Mutating a minibinder against a cyanobacterial DUF4242 protein

The target is a DUF4242 domain-containing protein from Cyanophyceae.

Target sequence: MRKLPCFEVRNARWQYSLLSVDRDRMICTFEAPDAESVRQAYRQANADFGKKIWTAGVIDSENISPLGNEAILQVFEATYPNGFTDADWNEILMCEREGAIELVGSYISLDKTRVLCELKASDAAAIREVYSKAGIKCDRVWSAEVLQP

Starting binder sequence: MKKSKERVIVEYKYYPGEGPEKVLYLVMFKPKNGDPPSSMFVFRGKDEKEVEEKVEELKKEYPDVKVVVVPIRIR

Backbone model:
Amino acid sequence: MRKLPCFEVRNARWQYSLLSVDRDRMICTFEAPDAESVRQAYRQANADFGKKIWTAGVIDSENISPLGNEAILQVFEATYPNGFTDADWNEILMCEREGAIELVGSYISLDKTRVLCELKASDAAAIREVYSKAGIKCDRVWSAEVLQP
Amino acid sequence: MKKSKERVIVEYKYYPGEGPEKVLYLVMFKPKNGDPPSSMFVFRGKDEKEVEEKVEELKKEYPDVKVVVVPIRIR
């Protein structure tokens, strides 16, 4: 008997996870009908604790490199209280080109107040420095081990 | 900016600081074998001993699974 049949029956398909190298953060990404489907799967598994679940749009997927076989990615998180705009996105893209940072994935919350970017770069401090010099306010940047099926 | 797809994101965070209880997340990735790669096992442990016992149990049942332990404090 499977330990997590509740995800499969709800069409919640795990894509990959990003586990911080410090082991104090993890992000799991699912293809699912909605956030509630995933939330209910966690509840049925008796694991609905210590987490935040939200729906994100994938930003500009045509500019995103395939995940590939990367062992480590850098994760950038930012909050835009007034809403993330196309101008904000263009600023990030320009900054990443100038800083030799390769974008692997970008997500924006449905209310456009949260942005999450996944990047190939030498380390998180380098990314933070590049964004800081560009005036991009960042909540955190952290290094993650990529966990794939 | 173009949005072509939606994803559901689940964030687990460690909250360093004050708290009488430690809750541990254990993420297990089962090797495929006709099973969906989306297999995930999550459980809550009271302390490191309970987590270690669960990890050993999981390794016996699924010897090729990568097991990850994330310490999380909940108040």

Every structure and outcome here is a computer prediction, and none has been tested in the lab.

Round 1 mutates valine 10 to methionine in the binder's first strand, which is predicted to be advantageous. The residue keeps its backbone hydrogen bond to target Cys28 and its contacts with Phe30, Tyr42 and Ile53, while trading Lys51 for Phe49 and Gly50. The longer, flexible side chain probably fills this aromatic pocket better. Binder Tyr12 also switches its hydrogen bond from target Tyr42 to the Asp48 backbone. This design becomes the parent, the base for further mutations.

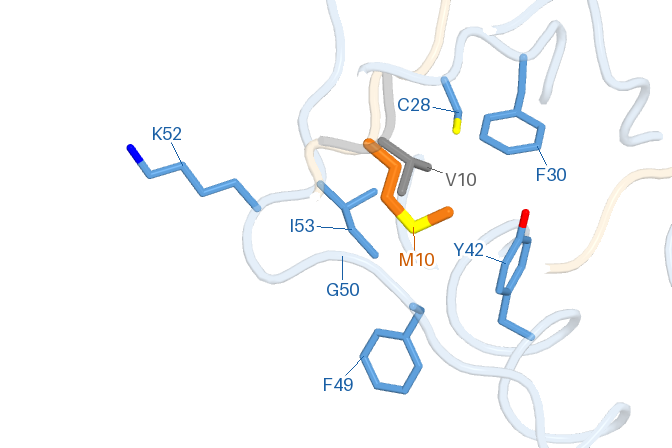
Binder valine 10 (gray) to methionine (orange), with target residues including Phe30, Tyr42 and Phe49 in blue. The close-ups each come from a single predicted structure, whose polar contacts are dashed; the text goes by what most predictions agree on, which may be fewer bonds.

In round 2, serine 38 to alanine is predicted to be tolerated, with no real change. Either residue in this binder loop bonds to target Trp14 through the backbone and touches Pro149, so the hydroxyl seems dispensable. The parent keeps serine.

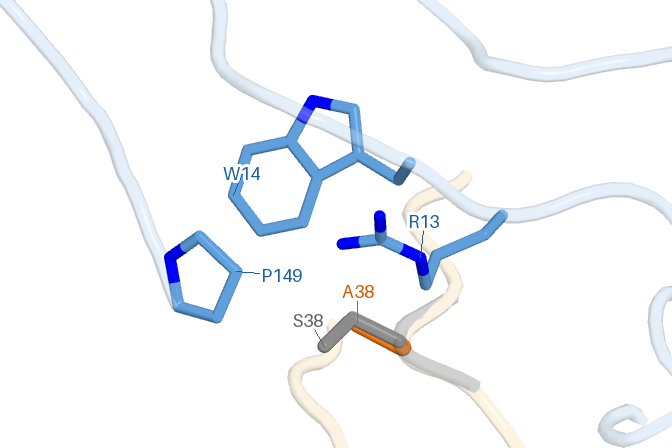
Serine 38 to alanine, beside target Arg13, Trp14 and Pro149.

Round 3 combines glutamate 11 to glutamine, phenylalanine 29 to histidine and methionine 40 to glutamine, and is predicted to be damaging. Binder Gln11 replaces a like-charge approach to target Glu77 with a hydrogen bond, but reduces the salt bridge with Arg114 to a hydrogen bond too. Binder His29 loses target Leu4, and binder Gln40 leaves target Trp14 and Cys28 for Phe7 and Phe30. Lost charge pairing or weaker nonpolar contact could be responsible.

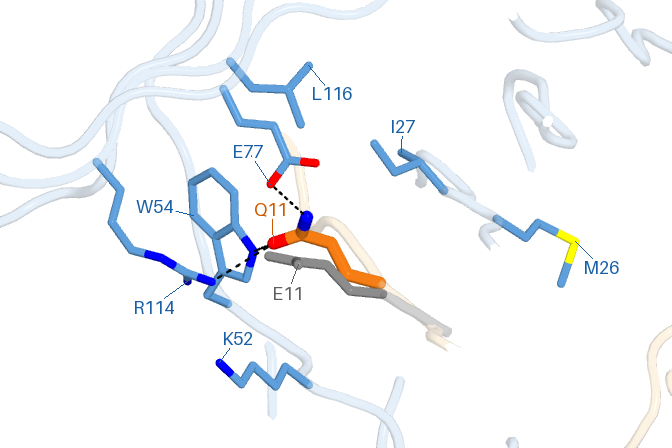
Glutamate 11 to glutamine, with target Trp54, Glu77 and Arg114.

Glutamate 6 to valine and methionine 40 to leucine make up round 4, and the pair is predicted to be damaging. Binder Val6 only grazes target Thr55, against which the glutamate rests. In the binder's third strand, Leu40 keeps target Trp14 but loses Cys28. Both branched replacements may fit less closely than the longer originals.

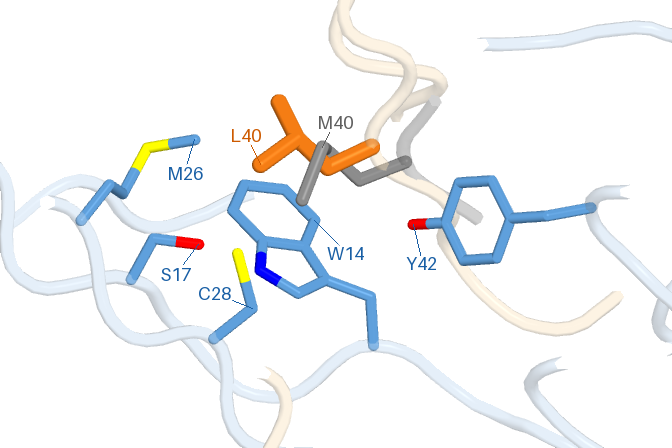
Methionine 40 to leucine, near target Trp14, Cys28 and Tyr42.

Round 5, methionine 10 to glutamine with leucine 26 to valine, is predicted to be damaging. Binder Gln10 gains a hydrogen bond to target Tyr42 but loses Phe30 and Phe49, while second-strand Val26 shifts from target Met26 to Phe49. An amide plausibly suits the aromatic pocket less well than methionine, although the valine may share the blame.

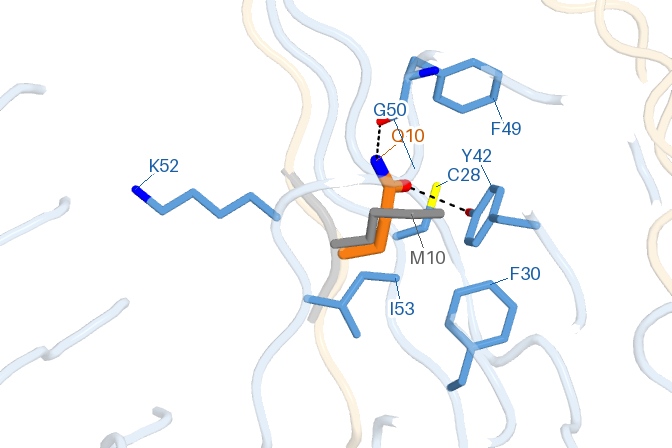
Methionine 10 to glutamine, among target Phe30, Tyr42, Phe49 and Ile53.

Serine 38 to asparagine, alone in round 6, is predicted to be damaging. The backbone bond to target Trp14 survives, but the residue now lies against Arg13 instead of Pro149. Since alanine is tolerated, this loop position seems to prefer a small side chain.

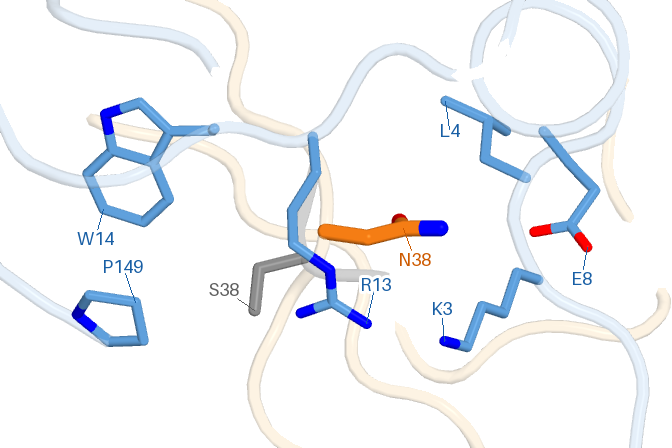
Serine 38 to asparagine, with target Arg13, Trp14 and Pro149.

Round 7 changes valine 8 to asparagine, proline 37 to serine and serine 38 to threonine, a set predicted to be severely damaging. In the parent, binder Val8 nestles against target Asp34, Ala35 and Val38 at the start of a helix, and the two loop residues meet target Glu8, Arg13, Trp14 and Pro149. The mutant cannot be placed reliably, so its contacts are unknown. Added polarity at position 8 and a reshaped loop are both possible causes.

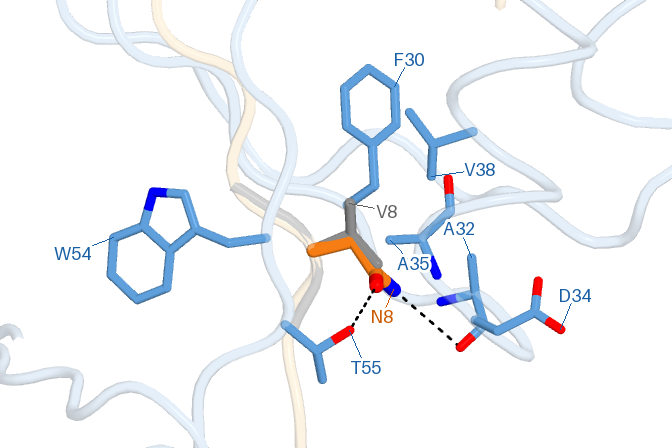
Valine 8 to asparagine, with target Phe30, Asp34, Ala35 and Val38.

In round 8, arginine 7 to lysine, methionine 10 to phenylalanine and tyrosine 12 to phenylalanine are together predicted to be severely damaging. The parent's Arg7 lies across target Thr29, Glu31 and Tyr107, and its Tyr12 bonds to the backbone of target Asp48. Phenylalanine lacks the hydroxyl for that bond, and a rigid ring at position 10 might crowd the pocket. With no trustworthy model of the complex, these remain guesses.

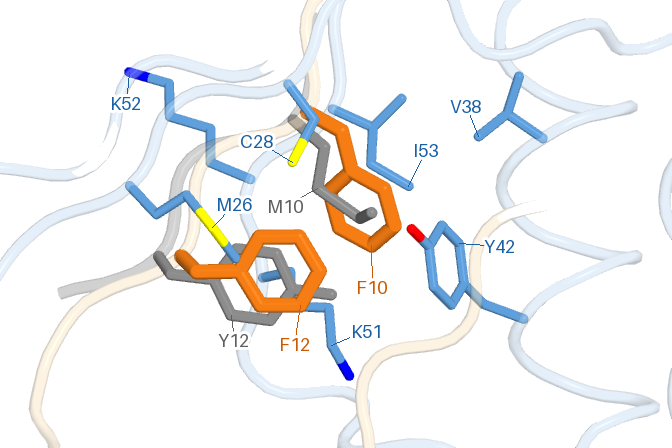
Methionine 10 and tyrosine 12 each to phenylalanine, near target Met26, Cys28, Tyr42 and Ile53.

Round 9 brings lysine 5 to glycine, serine 39 to glutamine and glutamate 61 to arginine, and is predicted to be advantageous. Where binder Ser39 simply touches target Phe7, glutamine also reaches Pro5 and hydrogen bonds to the backbone of Cys6 and Phe7. Binder Gly5 preserves the backbone bond to target Val58, and position 61, in the binder's helix, has only glancing contact before and after. Glutamine's reach is the most visible explanation, though it is not tested alone. All three mutations enter the parent.

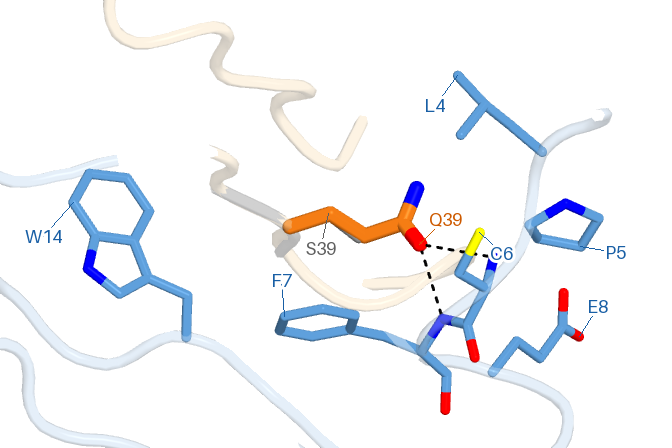
Serine 39 to glutamine, alongside target Pro5, Cys6 and Phe7.

Valine 8 to serine with arginine 44 to glutamine, in round 10, is predicted to be severely damaging. The mutations remove the binder's nonpolar group facing target Ala35, Val38 and Ile53, and the third-strand charge that pairs with target Asp48. Either loss could matter, but no dependable arrangement of the two chains emerges to inspect.

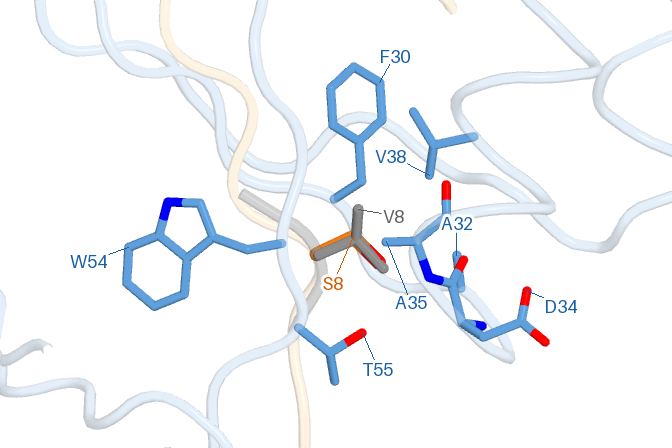
Valine 8 to serine, with target Phe30, Ala35 and Val38.

For round 11, tyrosine 14 to leucine and valine 68 to arginine are predicted to be strongly advantageous. At the end of the binder's first strand, Leu14 retains the backbone bond and contact with target Asp24 and adds Arg23 and Arg25, perhaps lying along their nonpolar stems. In the fourth strand, binder Arg68 reaches the backbone of target Gln148, whereas valine has no consistent partner. Either or both could supply the gain, and both join the parent.

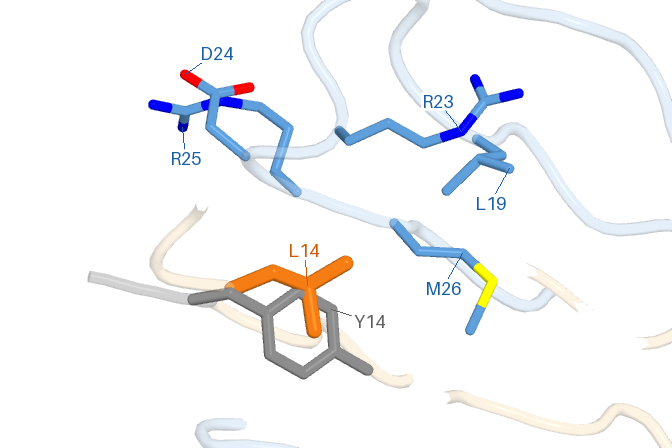
Tyrosine 14 to leucine, beside target Arg23, Asp24 and Arg25.

Round 12 applies glutamate 6 to valine and methionine 40 to leucine to this new parent, where they are predicted to be severely damaging. Both positions keep their target partners, Thr55 for the first and Trp14, Cys28 and Tyr42 for the second. Binder Pro16 loses target Arg23 and binder Leu26 loses target Leu147, but the contacts do not explain so large a drop.

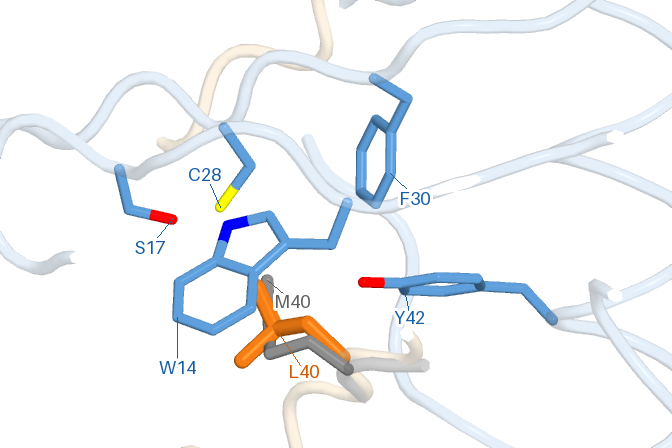
Methionine 40 to leucine, with target Trp14, Cys28, Phe30 and Tyr42.

Glycine 5 to leucine plus valine 8 to isoleucine, round 13, is predicted to be severely damaging. Binder Leu5 gives up the backbone bond to target Val58 and moves over to Glu31, Ala32 and Pro33. Binder Ile8 adds contact with target Phe30 and Thr55, yet binder Met1 loses target Ile59, Phe84 and Asp86. The extra bulk appears to reroute the binder's N-terminus.

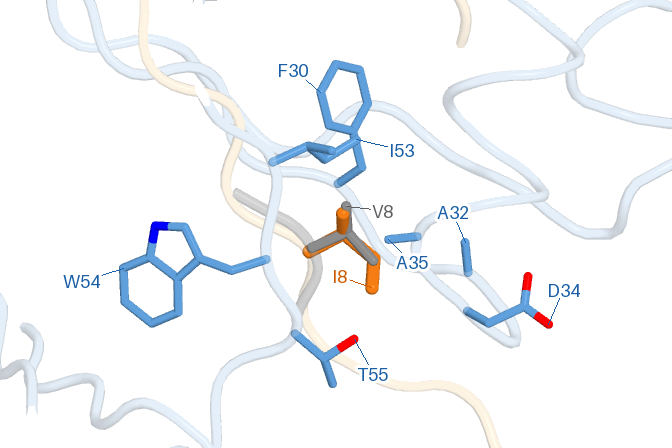
Valine 8 to isoleucine, among target Phe30, Ala35, Ile53 and Thr55.

Round 14 mutates only valine 42 to isoleucine, which is predicted to be severely damaging. This third-strand residue still touches target Met26 and pairs with the Asp48 backbone. Elsewhere, binder Leu26 loses target Met26, and binder Arg61 loses its hydrogen bond to target Ala45. The added carbon may nudge its neighbors, though the residue's own contacts offer no explanation.

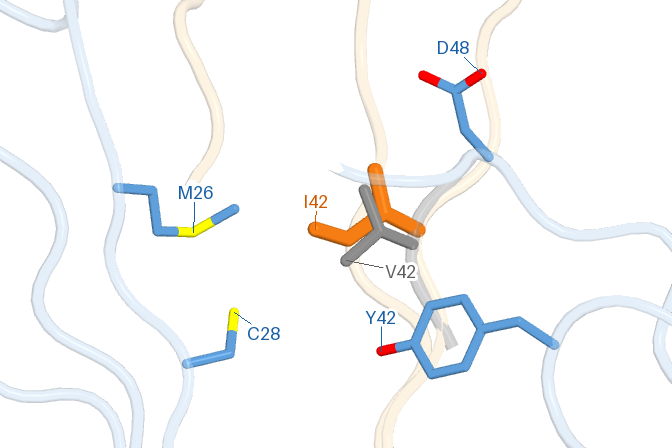
Valine 42 to isoleucine, near target Met26, Cys28, Tyr42 and Asp48.

In round 15, arginine 7 to proline with valine 8 to isoleucine is predicted to be severely damaging. Binder Pro7 holds on to target Ala56 and Tyr107 but loses Thr29, Val58 and the Glu31 salt bridge. Binder Ile8 again gains neighbors while binder Met1 leaves target Ile59, Phe84 and Asp86. The echo of round 13 suggests that isoleucine displaces the N-terminus, but it has a companion mutation both times.

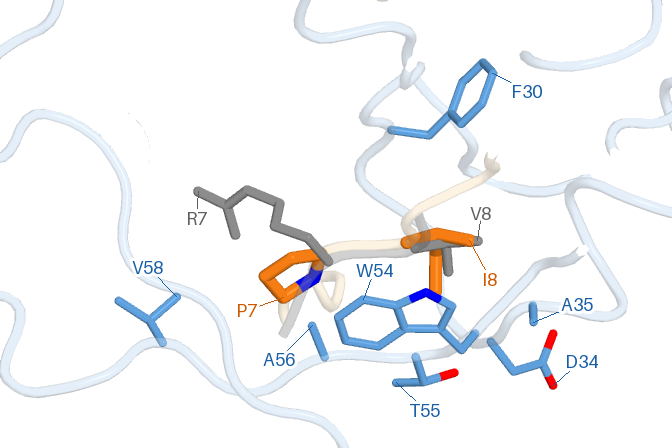
Valine 8 to isoleucine and arginine 7 to proline, with target Phe30, Thr55, Ala56 and Val58.

Isoleucine 72 to valine, in round 16, is predicted to be damaging. The shorter fourth-strand side chain no longer reaches target Leu19. Binder Val70 picks up that contact, apparently without making up for the loss.

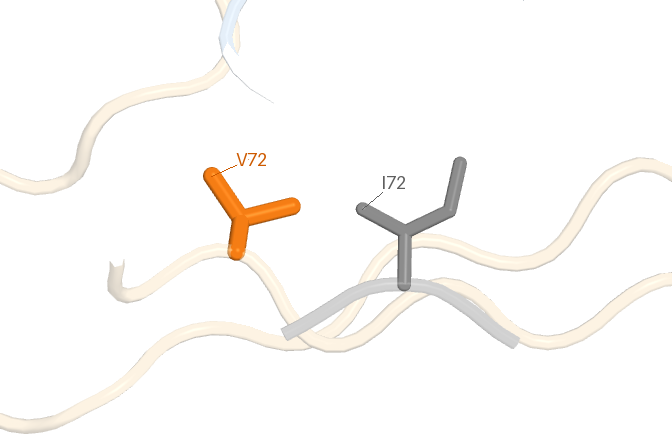
Isoleucine 72 to valine, with the old binder overlaid on the new pose and no target residue near enough to draw.

Round 17 changes tyrosine 12 to valine and is predicted to be severely damaging. Binder Val12 keeps target Met26 and Phe49 but loses Cys28, Gly50 and the hydrogen bond to Asp48. Binder Met10 also parts from target Phe49, so the tyrosine probably both fills space and holds that target loop against the pocket.

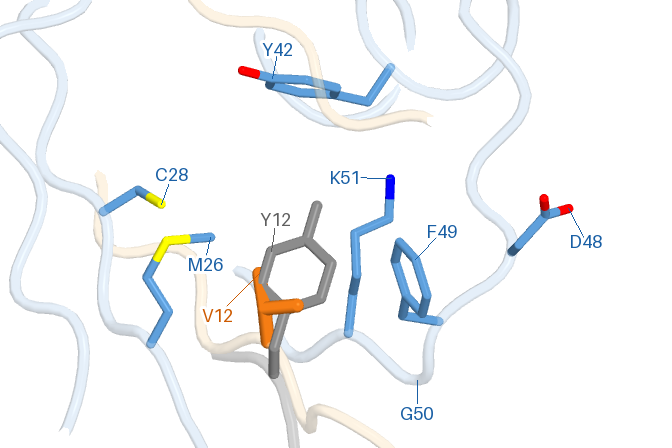
Tyrosine 12 to valine, among target Met26, Cys28, Asp48, Phe49 and Gly50.

The best design overall is the parent from round 11, predicted to be far better than the start, with a confidently modelled interface. It carries lysine 5 to glycine, valine 10 to methionine, tyrosine 14 to leucine, serine 39 to glutamine, glutamate 61 to arginine and valine 68 to arginine.

Final binder sequence: MKKSGERVIMEYKLYPGEGPEKVLYLVMFKPKNGDPPSQMFVFRGKDEKEVEEKVEELKKRYPDVKVRVVPIRIR

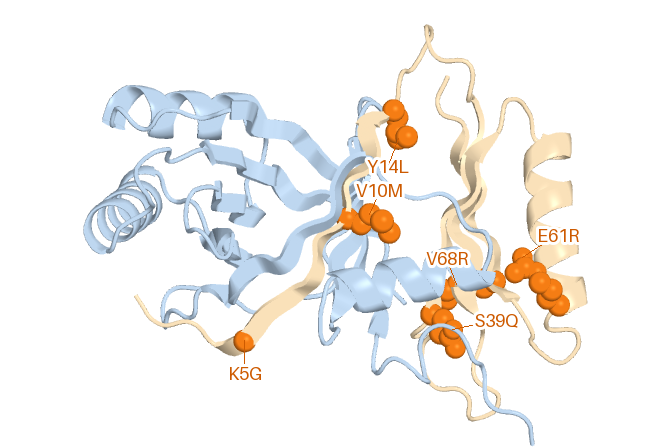
The final complex, with the target pale blue, the binder pale orange and side chains that differ from the start as orange spheres.

The predictions favor a binder whose first strand pairs through its backbone with two target stretches, Asp24 to Phe30 and Lys51 to Val58. Along that binder strand they favor a compact valine at 8, a flexible nonpolar methionine at 10 and tyrosine at 12, with Arg7 and Glu11 meeting opposite charges on target Glu31 and Arg114. Further along the binder, they favor a small residue at 38, methionine at 40, valine at 42 and isoleucine at 72. Binder Leu14, and the long polar Gln39 and Arg68 that reach target backbone, belong to favorable combinations, although none is tested alone.

The clearest things to avoid in the binder are valine at 12 or 72, asparagine at 38 and isoleucine at 42. Combined mutations also argue against polar residues at 8, 10 and 40, the pairing of Val6 with Leu40, and changes that pull binder Met1 away from target Ile59 and Phe84.